# Engineering a nanobody against the regulator TrmB

The target was TrmB, a sugar-specific transcriptional regulator from Halohasta. Its site was a largely helical surface bordered by strands and loops, mixing hydrophobic, polar and basic side chains.

Target sequence: MSNPPTESASDQYGPADPESVSVPAELSSDGTKLVYLYLRVSGESTLNELNQSLEMKSISLLPILNTLMTKDLVDRDGNSYLPTAA

Starting nanobody: QVQLQESGGGLVQPGGSLRLSCAASGSSLKINFYGWYRQAPGKQRELVAAIISTDISAYADSVKGRFTISRDNAKNTVYLQMNSLKPEDTAVYYCTAQVGGEGYYYWGQGTQVTVSS

Co-folded model of the target and the binder:
């Protein structure tokens, strides 16, 4: 059961690029939380849909999605991503 | 332990092309993610291309349409084809990889790319 988010992801990600460069599989928790919560709320989404809905560039999203899949929080089904079944 | 070996950098004129390679070696290589970063003098390192499967990749806006990332899983190698090179592409290019089951990324030593008349 995830804790409710209190500190918003938006505060940290105005200029997102430095964190993507510096953090290997552990991208900033704010971006990772935002993408995960979006998938939990909106359901199965493609990279393009995440890009458009979250206004996050695909180059920023791929490392985040990789982190979420490595942690078994997100699965990939073809071109779509969805939360791992609970 | 994984080691990444980059090659293919050099000096090229504007409009030219280069192909960078990055070979991964070590035990138990199941590489989930490759990325190409670049860093120009005085600038922060930026991710310009990333790939998580042979057909799932993304690019920074500054290189879209000119750079192509690809991977050869049999050789544990990632490539960056750089076409229509501009002076703004001058940087040290670094390859990075994440091995399956690990939470951190390995980094190569970097290869210099210089685009100049």
């Amino acid at each position: 059961m995830s804790n409710p988010p209190t500190e918003s992801a938006s505060d940290q990600y105005g200029p997102a690029d430095p964190e993507s460069v510096s953090v290997p599989a552990e991208l900033s928790s704010d971006g990772t939380k935002l993408v995960y919560l979006y998938l939990r709320v909106s359901g199965e989404s493609t990279l393009n849909e995440l890009n458009q809905s979250l206004e996050m560039k695909s180059i920023s999203l791929l490392p985040i999605l990789n982190t979420l899949m490595t942690k078994d929080l997100v699965d990939r089904d073809g071109n779509s991503y969805l939360p791992t079944a609970a | 332990q994984v080691q990444l070996q980059e090659s293919g950098g050099g000096l090229v004129q504007p409009g030219g092309s280069l192909r960078l390679s990055c070979a991964a070696s070590g035990s138990s290589l199941k590489i989930n993610f490759y990325g190409w970063y670049r860093q120009a003098p005085g600038k922060q390192r930026e991710l310009v291309a990333a790939i998580i499967s042979t057909d799932i990749s993304a690019y920074a806006d500054s290189v879209k349409g000119r750079f192509t990332i690809s991977r050869d899983n049999a050789k544990n190698t990632v490539y960056l084809q750089m076409n229509s090179l501009k002076p703004e592409d001058t940087a040290v290019y670094y390859c990075t990889a994440q091995v399956g089951g690990e939470g951190y990324y390995y980094w190569g030593q970097g290869t210099q790319v210089t685009v100049s008349s």

All structures, and every gain, loss or lack of change, were estimated by computation rather than measured. Each mutant was made from the running best, initially the starting nanobody, and compared with it. Mutated residues always belong to the binder, and their contact partners to the target.

1. The first mutant combined Asn32 to Asp, Tyr34 to Trp and Gly103 to Asp. Asn32, in CDR1, had grazed Asn66 and Thr70, while the other two had no stable contacts. Predicted binding was weaker, and the starting design was retained. The binder shifted, Asp103 formed a salt bridge with Lys71, and binder Thr54 met Arg76. These added contacts did not explain the loss.

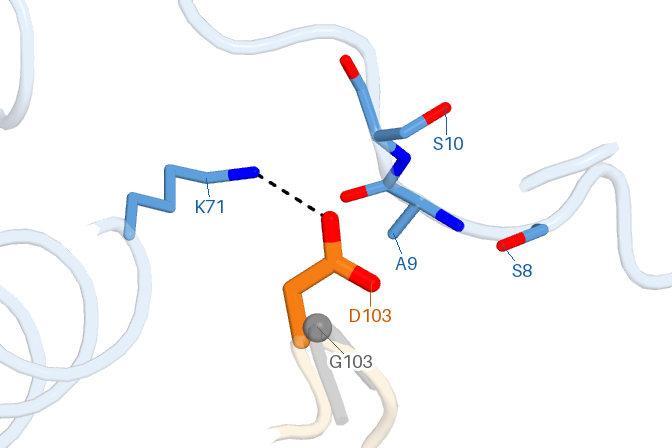
Gly103 to Asp near target Lys71, with the old binder laid onto the new pose, the old residue gray, the new one orange and target residues blue. In every panel, a dashed line is a polar contact in that particular model; the text counts only contacts that most of the models share.

2. Phe33 to Trp, Tyr59 to Ile and Gly103 to Asp came next. Phe33, in CDR1, had rested against Pro63 and Asn66, Tyr59 had brushed Ile59, and Gly103 had no steady partner. The mutant scored far below the running best and could not be placed reliably on the target. The larger indole may have crowded the helix, although its effect was not isolated.

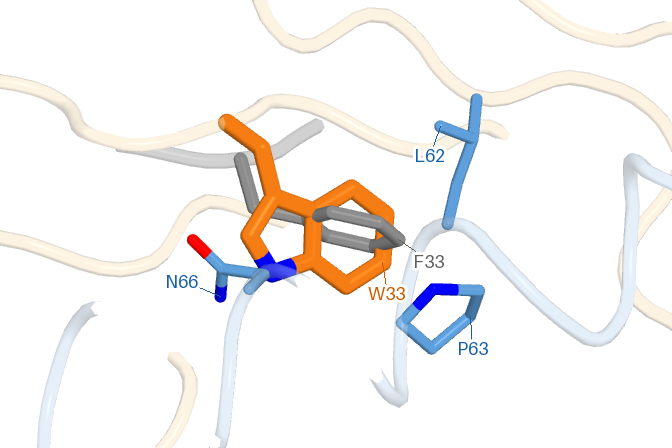
Phe33 to Trp beside target Leu62, Pro63 and Asn66.

3. Ile56 to Tyr was paired with Tyr104 to Met. Ile56, in CDR2, had lain against Arg76, whereas Tyr104, in CDR3, had no lasting contact. The pair was predicted to be damaging. No dependable binding geometry emerged, so a poor fit of the ring beside Arg76 remained only a possibility.

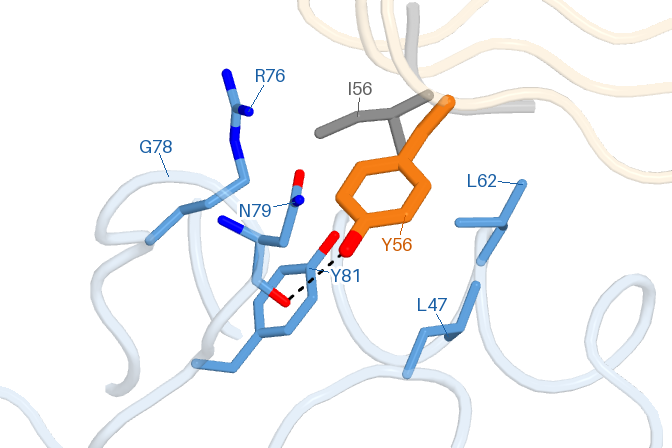
Ile56 to Tyr with target Leu47, Arg76, Asn79 and Tyr81.

4. This mutant carried Phe33 to Ile, Ala50 to Ile and Ser57 to Trp. Phe33 had covered Pro63 and Asn66; in CDR2, Ala50 had skimmed Ile59 and Leu62, and Ser57 had just reached Leu62. Predicted affinity decreased. In a shifted pose, Ile33 kept the same partners, Ile50 pressed against Ile59 and Pro63, and Trp57 still hardly met Leu62. Binder Glu102 gained a salt bridge with Lys71, but binder Ala58 lost its packing against Leu62. The added bulk may have displaced the binder.

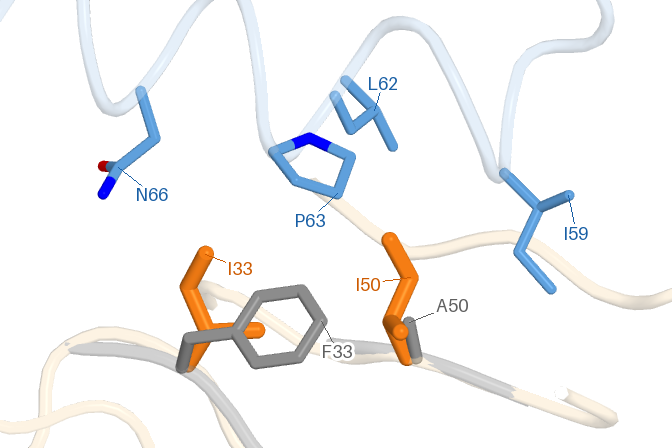
Phe33 to Ile and Ala50 to Ile near target Ile59, Leu62, Pro63 and Asn66, with the old binder laid onto the new pose.

5. Ile52 to Tyr and Ile56 to Leu altered CDR2 side chains that had packed against Leu62 and Arg76, respectively. By the model, the mutant was much less likely to bind. Its position on the target was uncertain. Tyrosine may have been too large for the space beside Leu62, though the reshaped residue 56 could also have contributed.

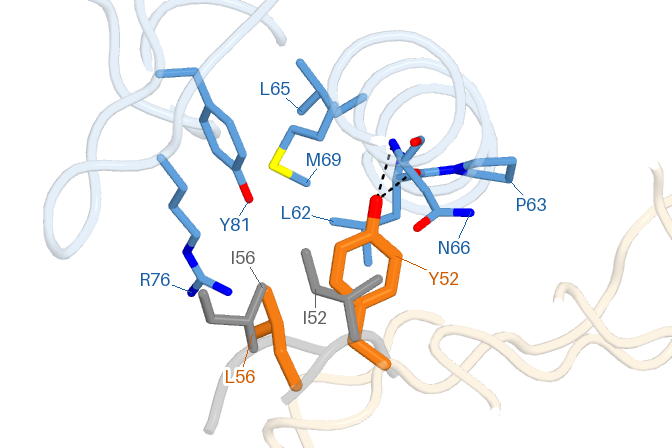
Ile52 to Tyr and Ile56 to Leu with target Leu62, Leu65, Arg76 and Tyr81.

6. CDR3 received Gln98 to Val, Glu102 to Leu and Tyr104 to Leu. Gln98 had hydrogen-bonded to Asn66, Glu102 had grazed Thr70, and Tyr104 had no regular partner. Predicted binding was much weaker, with no convincing pose. A valine side chain cannot form hydrogen bonds, and a more hydrophobic loop probably suited this polar stretch of helix poorly.

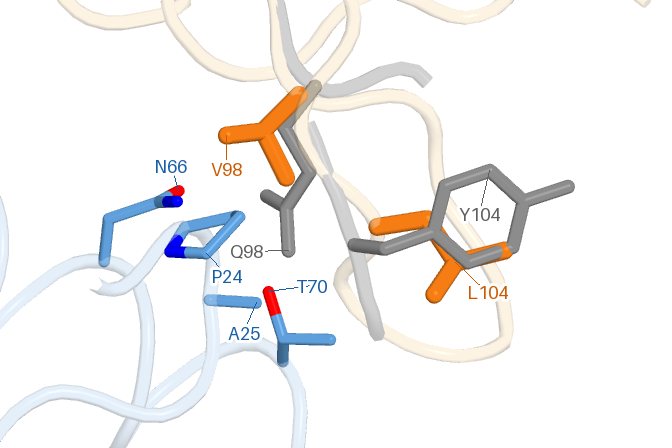
Gln98 to Val and Tyr104 to Leu, laid onto the earlier pose, near target Pro24, Asn66 and Thr70.

7. Ile56 to Asp, Ala58 to Gly and Gln98 to Arg were made together. Ile56 had leaned on Arg76, Ala58 had packed against Ser58, Ile59 and Leu62, and Gln98 had hydrogen-bonded to Asn66. Predicted affinity increased, and the mutant became the running best. Asp56 formed a salt bridge with Arg76, hydrogen-bonded to Tyr81 and packed against target Leu47. Gly58 touched its neighbors only lightly, and Arg98 hydrogen-bonded to Thr67. As the pose shifted, binder Ala50 settled onto Leu62, and binder Thr54 gained packing and a hydrogen bond with Arg76. A carboxylate beside arginine and a tyrosine hydroxyl was a plausible source of the gain, but the three mutations were not separated.

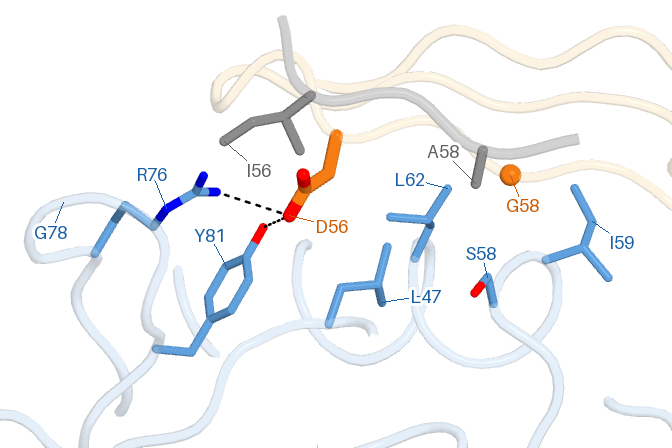
Ile56 to Asp and Ala58 to Gly with target Leu47, Ile59, Leu62, Arg76 and Tyr81.

8. Phe33 to Asn replaced the ring that lay against Pro63 and Asn66. This single mutation was predicted to be severely damaging. The complex could no longer be modelled with confidence, suggesting that a small polar amide could not substitute for a broad aromatic face over proline.

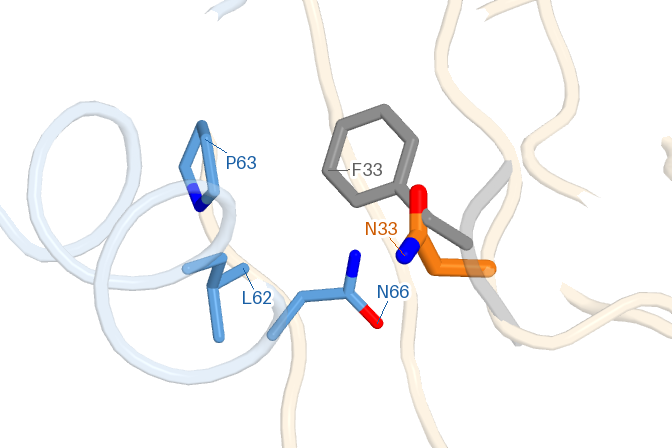
Phe33 to Asn, laid onto the earlier pose, beside target Leu62, Pro63 and Asn66.

9. Ile52 to Val removed one carbon from a side chain packed against Leu62. The mutant scored below the running best. Val52 still reached Leu62, but binder Thr54 lost its packing against Tyr81. The shorter side chain probably filled the space less well and subtly altered the seating of CDR2.

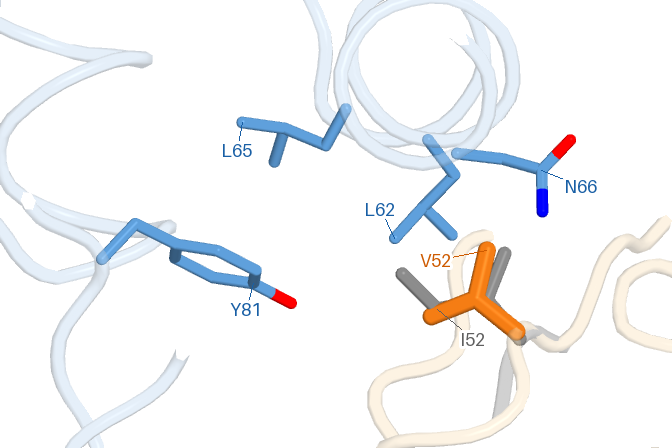
Ile52 to Val among target Leu62, Leu65, Asn66 and Tyr81.

10. Ala50 to His exchanged the methyl group resting on Leu62 for an imidazole ring. Predicted affinity decreased sharply, and no reliable pose was found. A larger, polar side chain was probably hard to accommodate so close to the hydrophobic face of the helix.

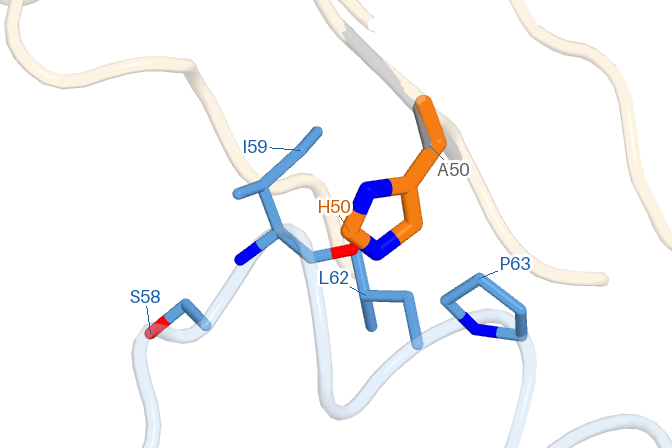
Ala50 to His, laid onto the earlier pose, near target Ile59, Leu62 and Pro63.

11. Tyr105 to Leu changed a CDR3 residue that only brushed Pro63 in the running best. The mutation was predicted to be tolerated, with essentially no change, and was not carried forward. Leu105 made no persistent contact, suggesting that the light touch on Pro63 had contributed little.

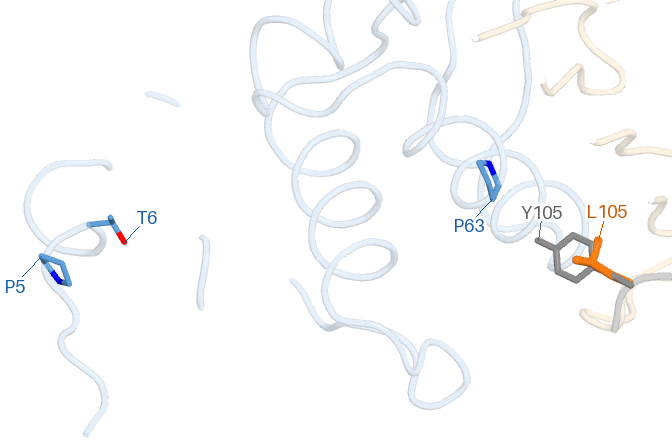
Tyr105 to Leu with target Pro5, Thr6 and Pro63.

12. Phe33 to Leu and Tyr59 to Gly were combined with Tyr105 to Leu. Phe33 had covered Pro63 and Asn66, while Tyr59 and Tyr105 had grazed Ile59 and Pro63, respectively. Predicted binding was far weaker. Leu33 packed against Pro63 alone, Gly59 stayed marginal, Leu105 had no steady partner, and binder Ala50 lost its packing against Leu62. Since Leu105 alone had been tolerated, the damage probably arose at position 33, position 59 or both.

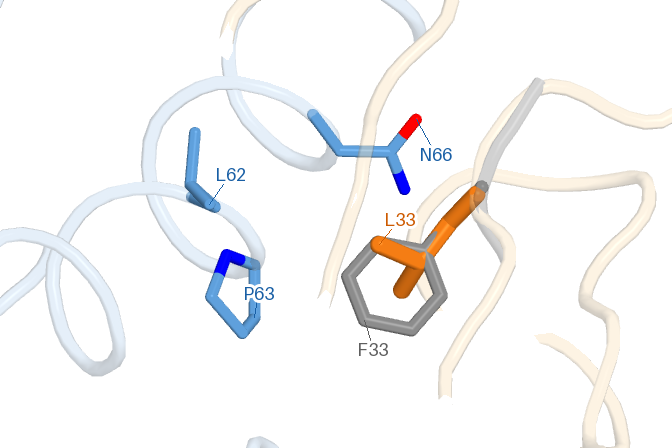
Phe33 to Leu beside target Leu62, Pro63 and Asn66.

13. Arg98 to Lys accompanied Tyr105 to Phe. Arg98 had hydrogen-bonded to Thr67, and Tyr105 had lightly touched Pro63. The model judged this mutant far less likely to bind and gave no trustworthy pose. Lysine preserves the charge but lacks arginine's reach and flat hydrogen-bonding group, which may have mattered, although either mutation could have contributed.

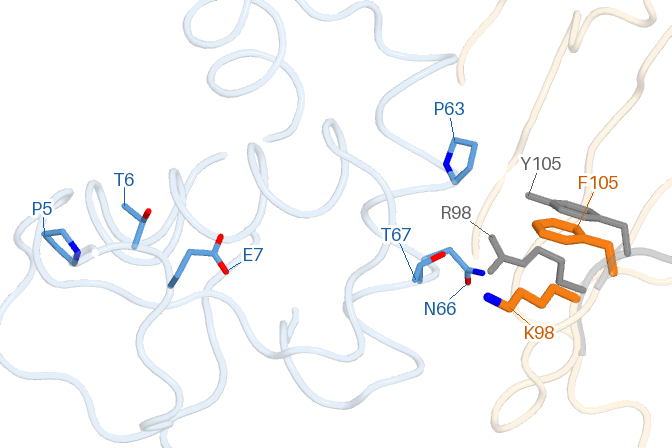
Arg98 to Lys and Tyr105 to Phe near target Pro63, Asn66 and Thr67.

14. Tyr59 to Arg and Tyr105 to Trp replaced residues in glancing contact with Ile59 and Pro63, respectively. The mutant scored far below the running best. Arg59 still skimmed Ile59, Trp105 brushed Asn66, and the pose shifted. Binder Arg98 gained packing against Thr70, but binder Thr54 lost its hydrogen bonds to Arg76 and Tyr81 and its packing against Tyr81. These peripheral changes seemed to have unsettled CDR2 on the target's strands.

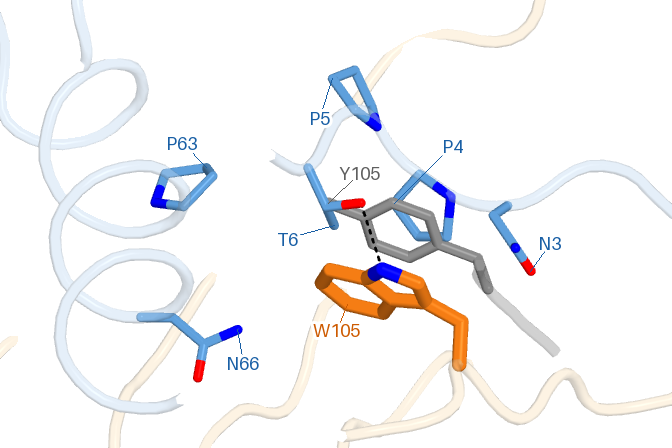
Tyr105 to Trp with target Pro4, Pro5, Pro63 and Asn66.

15. Asn32 to Asp was made alone, where the amide had grazed Asn66 and Thr70. Predicted affinity decreased. Asp32 gained a hydrogen bond to Thr70, so the contacts did not account for the result. Drawing a charged group partly out of water may have cost more than the bond returned.

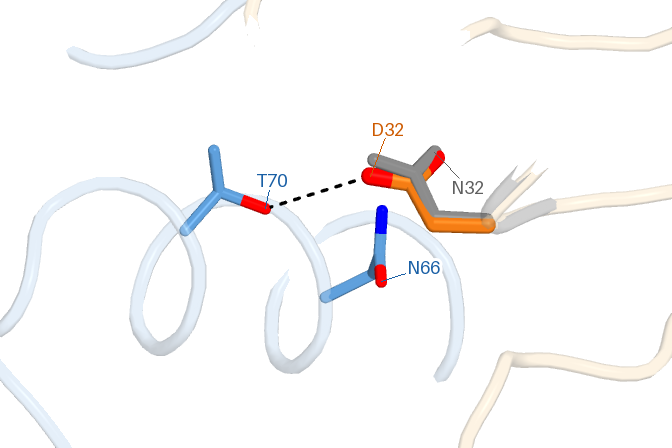
Asn32 to Asp near target Asn66 and Thr70, with the old binder laid onto the new pose.

16. Gly103 to Asp was also made alone, at a CDR3 position without a stable contact. It was predicted to be advantageous and joined the running best. Asp103 formed a salt bridge with Lys71, which probably outweighed the loss of packing between binder Asp61 and Lys57. In mutants 1 and 2, the accompanying mutations or the earlier background may have hidden this benefit.

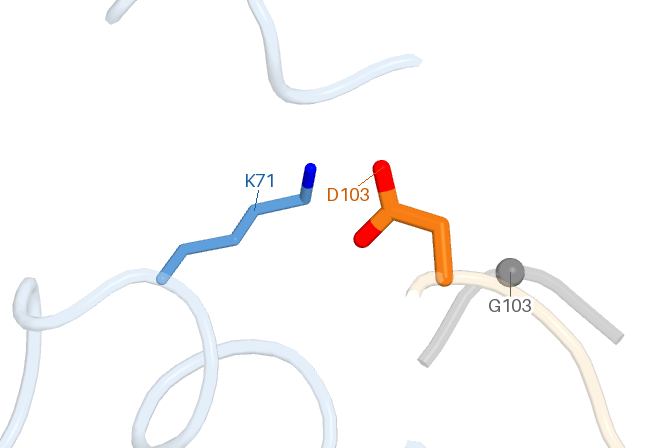
Gly103 to Asp with target Lys71.

17. Tyr105 to Phe removed the hydroxyl from a side chain that just reached Pro63. Predicted binding was weaker, so tyrosine stayed. Phe105 had no steady contact, but neither had the tolerated Leu105, which also lacked a hydroxyl. The contacts left this difference unexplained, and the two mutations had been made in different backgrounds.

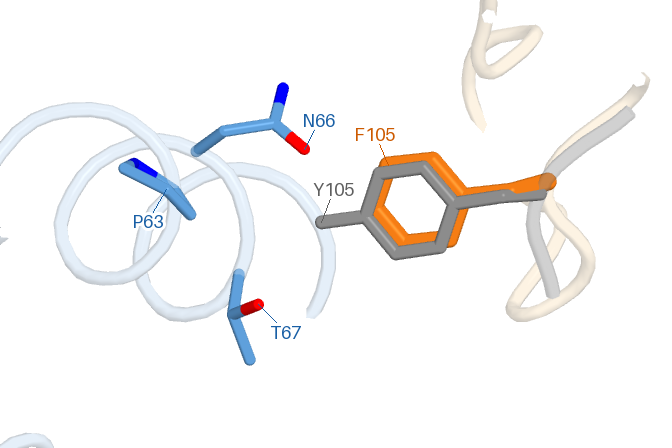
Tyr105 to Phe near target Pro63, Asn66 and Thr67.

18. Ser53 to Gly and Ser57 to Thr were paired in CDR2. Ser53 had brushed Met69, and Ser57 had grazed target Leu47 and Leu62. Predicted binding was stronger, and both mutations were kept. The new residues made only light contacts, Gly53 with Arg76 and Thr57 with target Leu47, Ser58 and Leu62. However, the pose shifted, bringing binder Phe33 onto Leu62 and binder Ile52 onto Asn66 and Arg76. Binder Asn32 lost a hydrogen bond to Thr70, and binder Thr54 lost its packing against Met69 and its hydrogen bond to Arg76. The pair probably acted indirectly, letting hydrophobic neighbors sit more snugly.

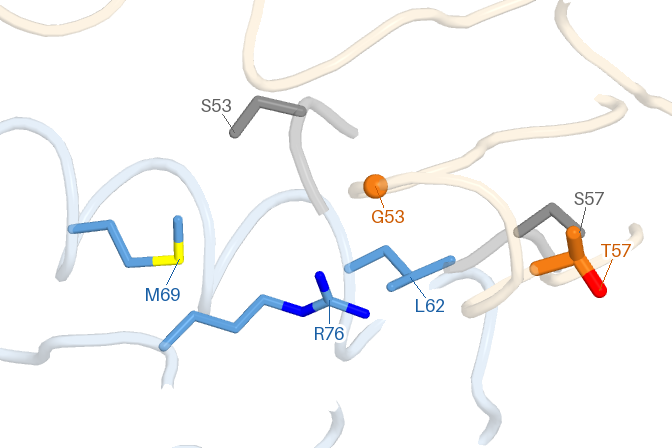
Ser53 to Gly and Ser57 to Thr with target Leu62, Met69 and Arg76.

Mutant 18 was the best design overall, with a confidently modelled interface and far stronger predicted binding than the start. It carried Ser53 to Gly, Ile56 to Asp, Ser57 to Thr, Ala58 to Gly, Gln98 to Arg and Gly103 to Asp.

Final sequence: QVQLQESGGGLVQPGGSLRLSCAASGSSLKINFYGWYRQAPGKQRELVAAIIGTDDTGYADSVKGRFTISRDNAKNTVYLQMNSLKPEDTAVYYCTARVGGEDYYYWGQGTQVTVSS

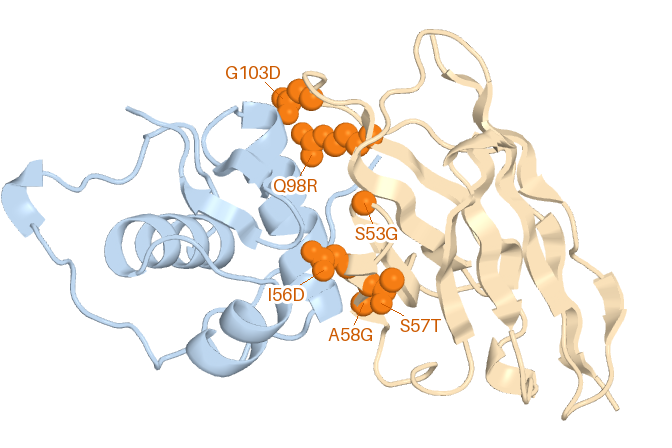
The whole final complex, with the target pale blue, the binder pale orange and the side chains that differ from the start as orange spheres.

Against this target, the predictions favored a closely fitted hydrophobic center on the helix. Binder Phe33 covered Leu62, Pro63 and Asn66, binder Ile52 lay against Leu62, Leu65, Asn66 and Arg76, binder Ala50 met Leu62, and the binder's framework Leu47 rested on Ile59. A phenyl ring at 33, a small side chain at 50 and isoleucine at 52 were preferred, since every mutant that altered them scored lower.

Around that center, the predictions favored acidic residues facing the target's basic ones. Binder Asp55 and Asp56 formed salt bridges with Arg76 and hydrogen-bonded to Asn79 and Tyr81, respectively, while binder Asp61 paired with Lys57. Binder Asp103 helped when introduced, although its bridge to Lys71 was not among the final model's main contacts. Binder Arg98, which finally lay against Thr70, and the compact Gly53, Thr57 and Gly58 were supported only in combinations. The predictions argued against resizing the central side chains or making them polar, placing aspartate at binder position 32, and assuming that a lightly contacting residue could be changed freely.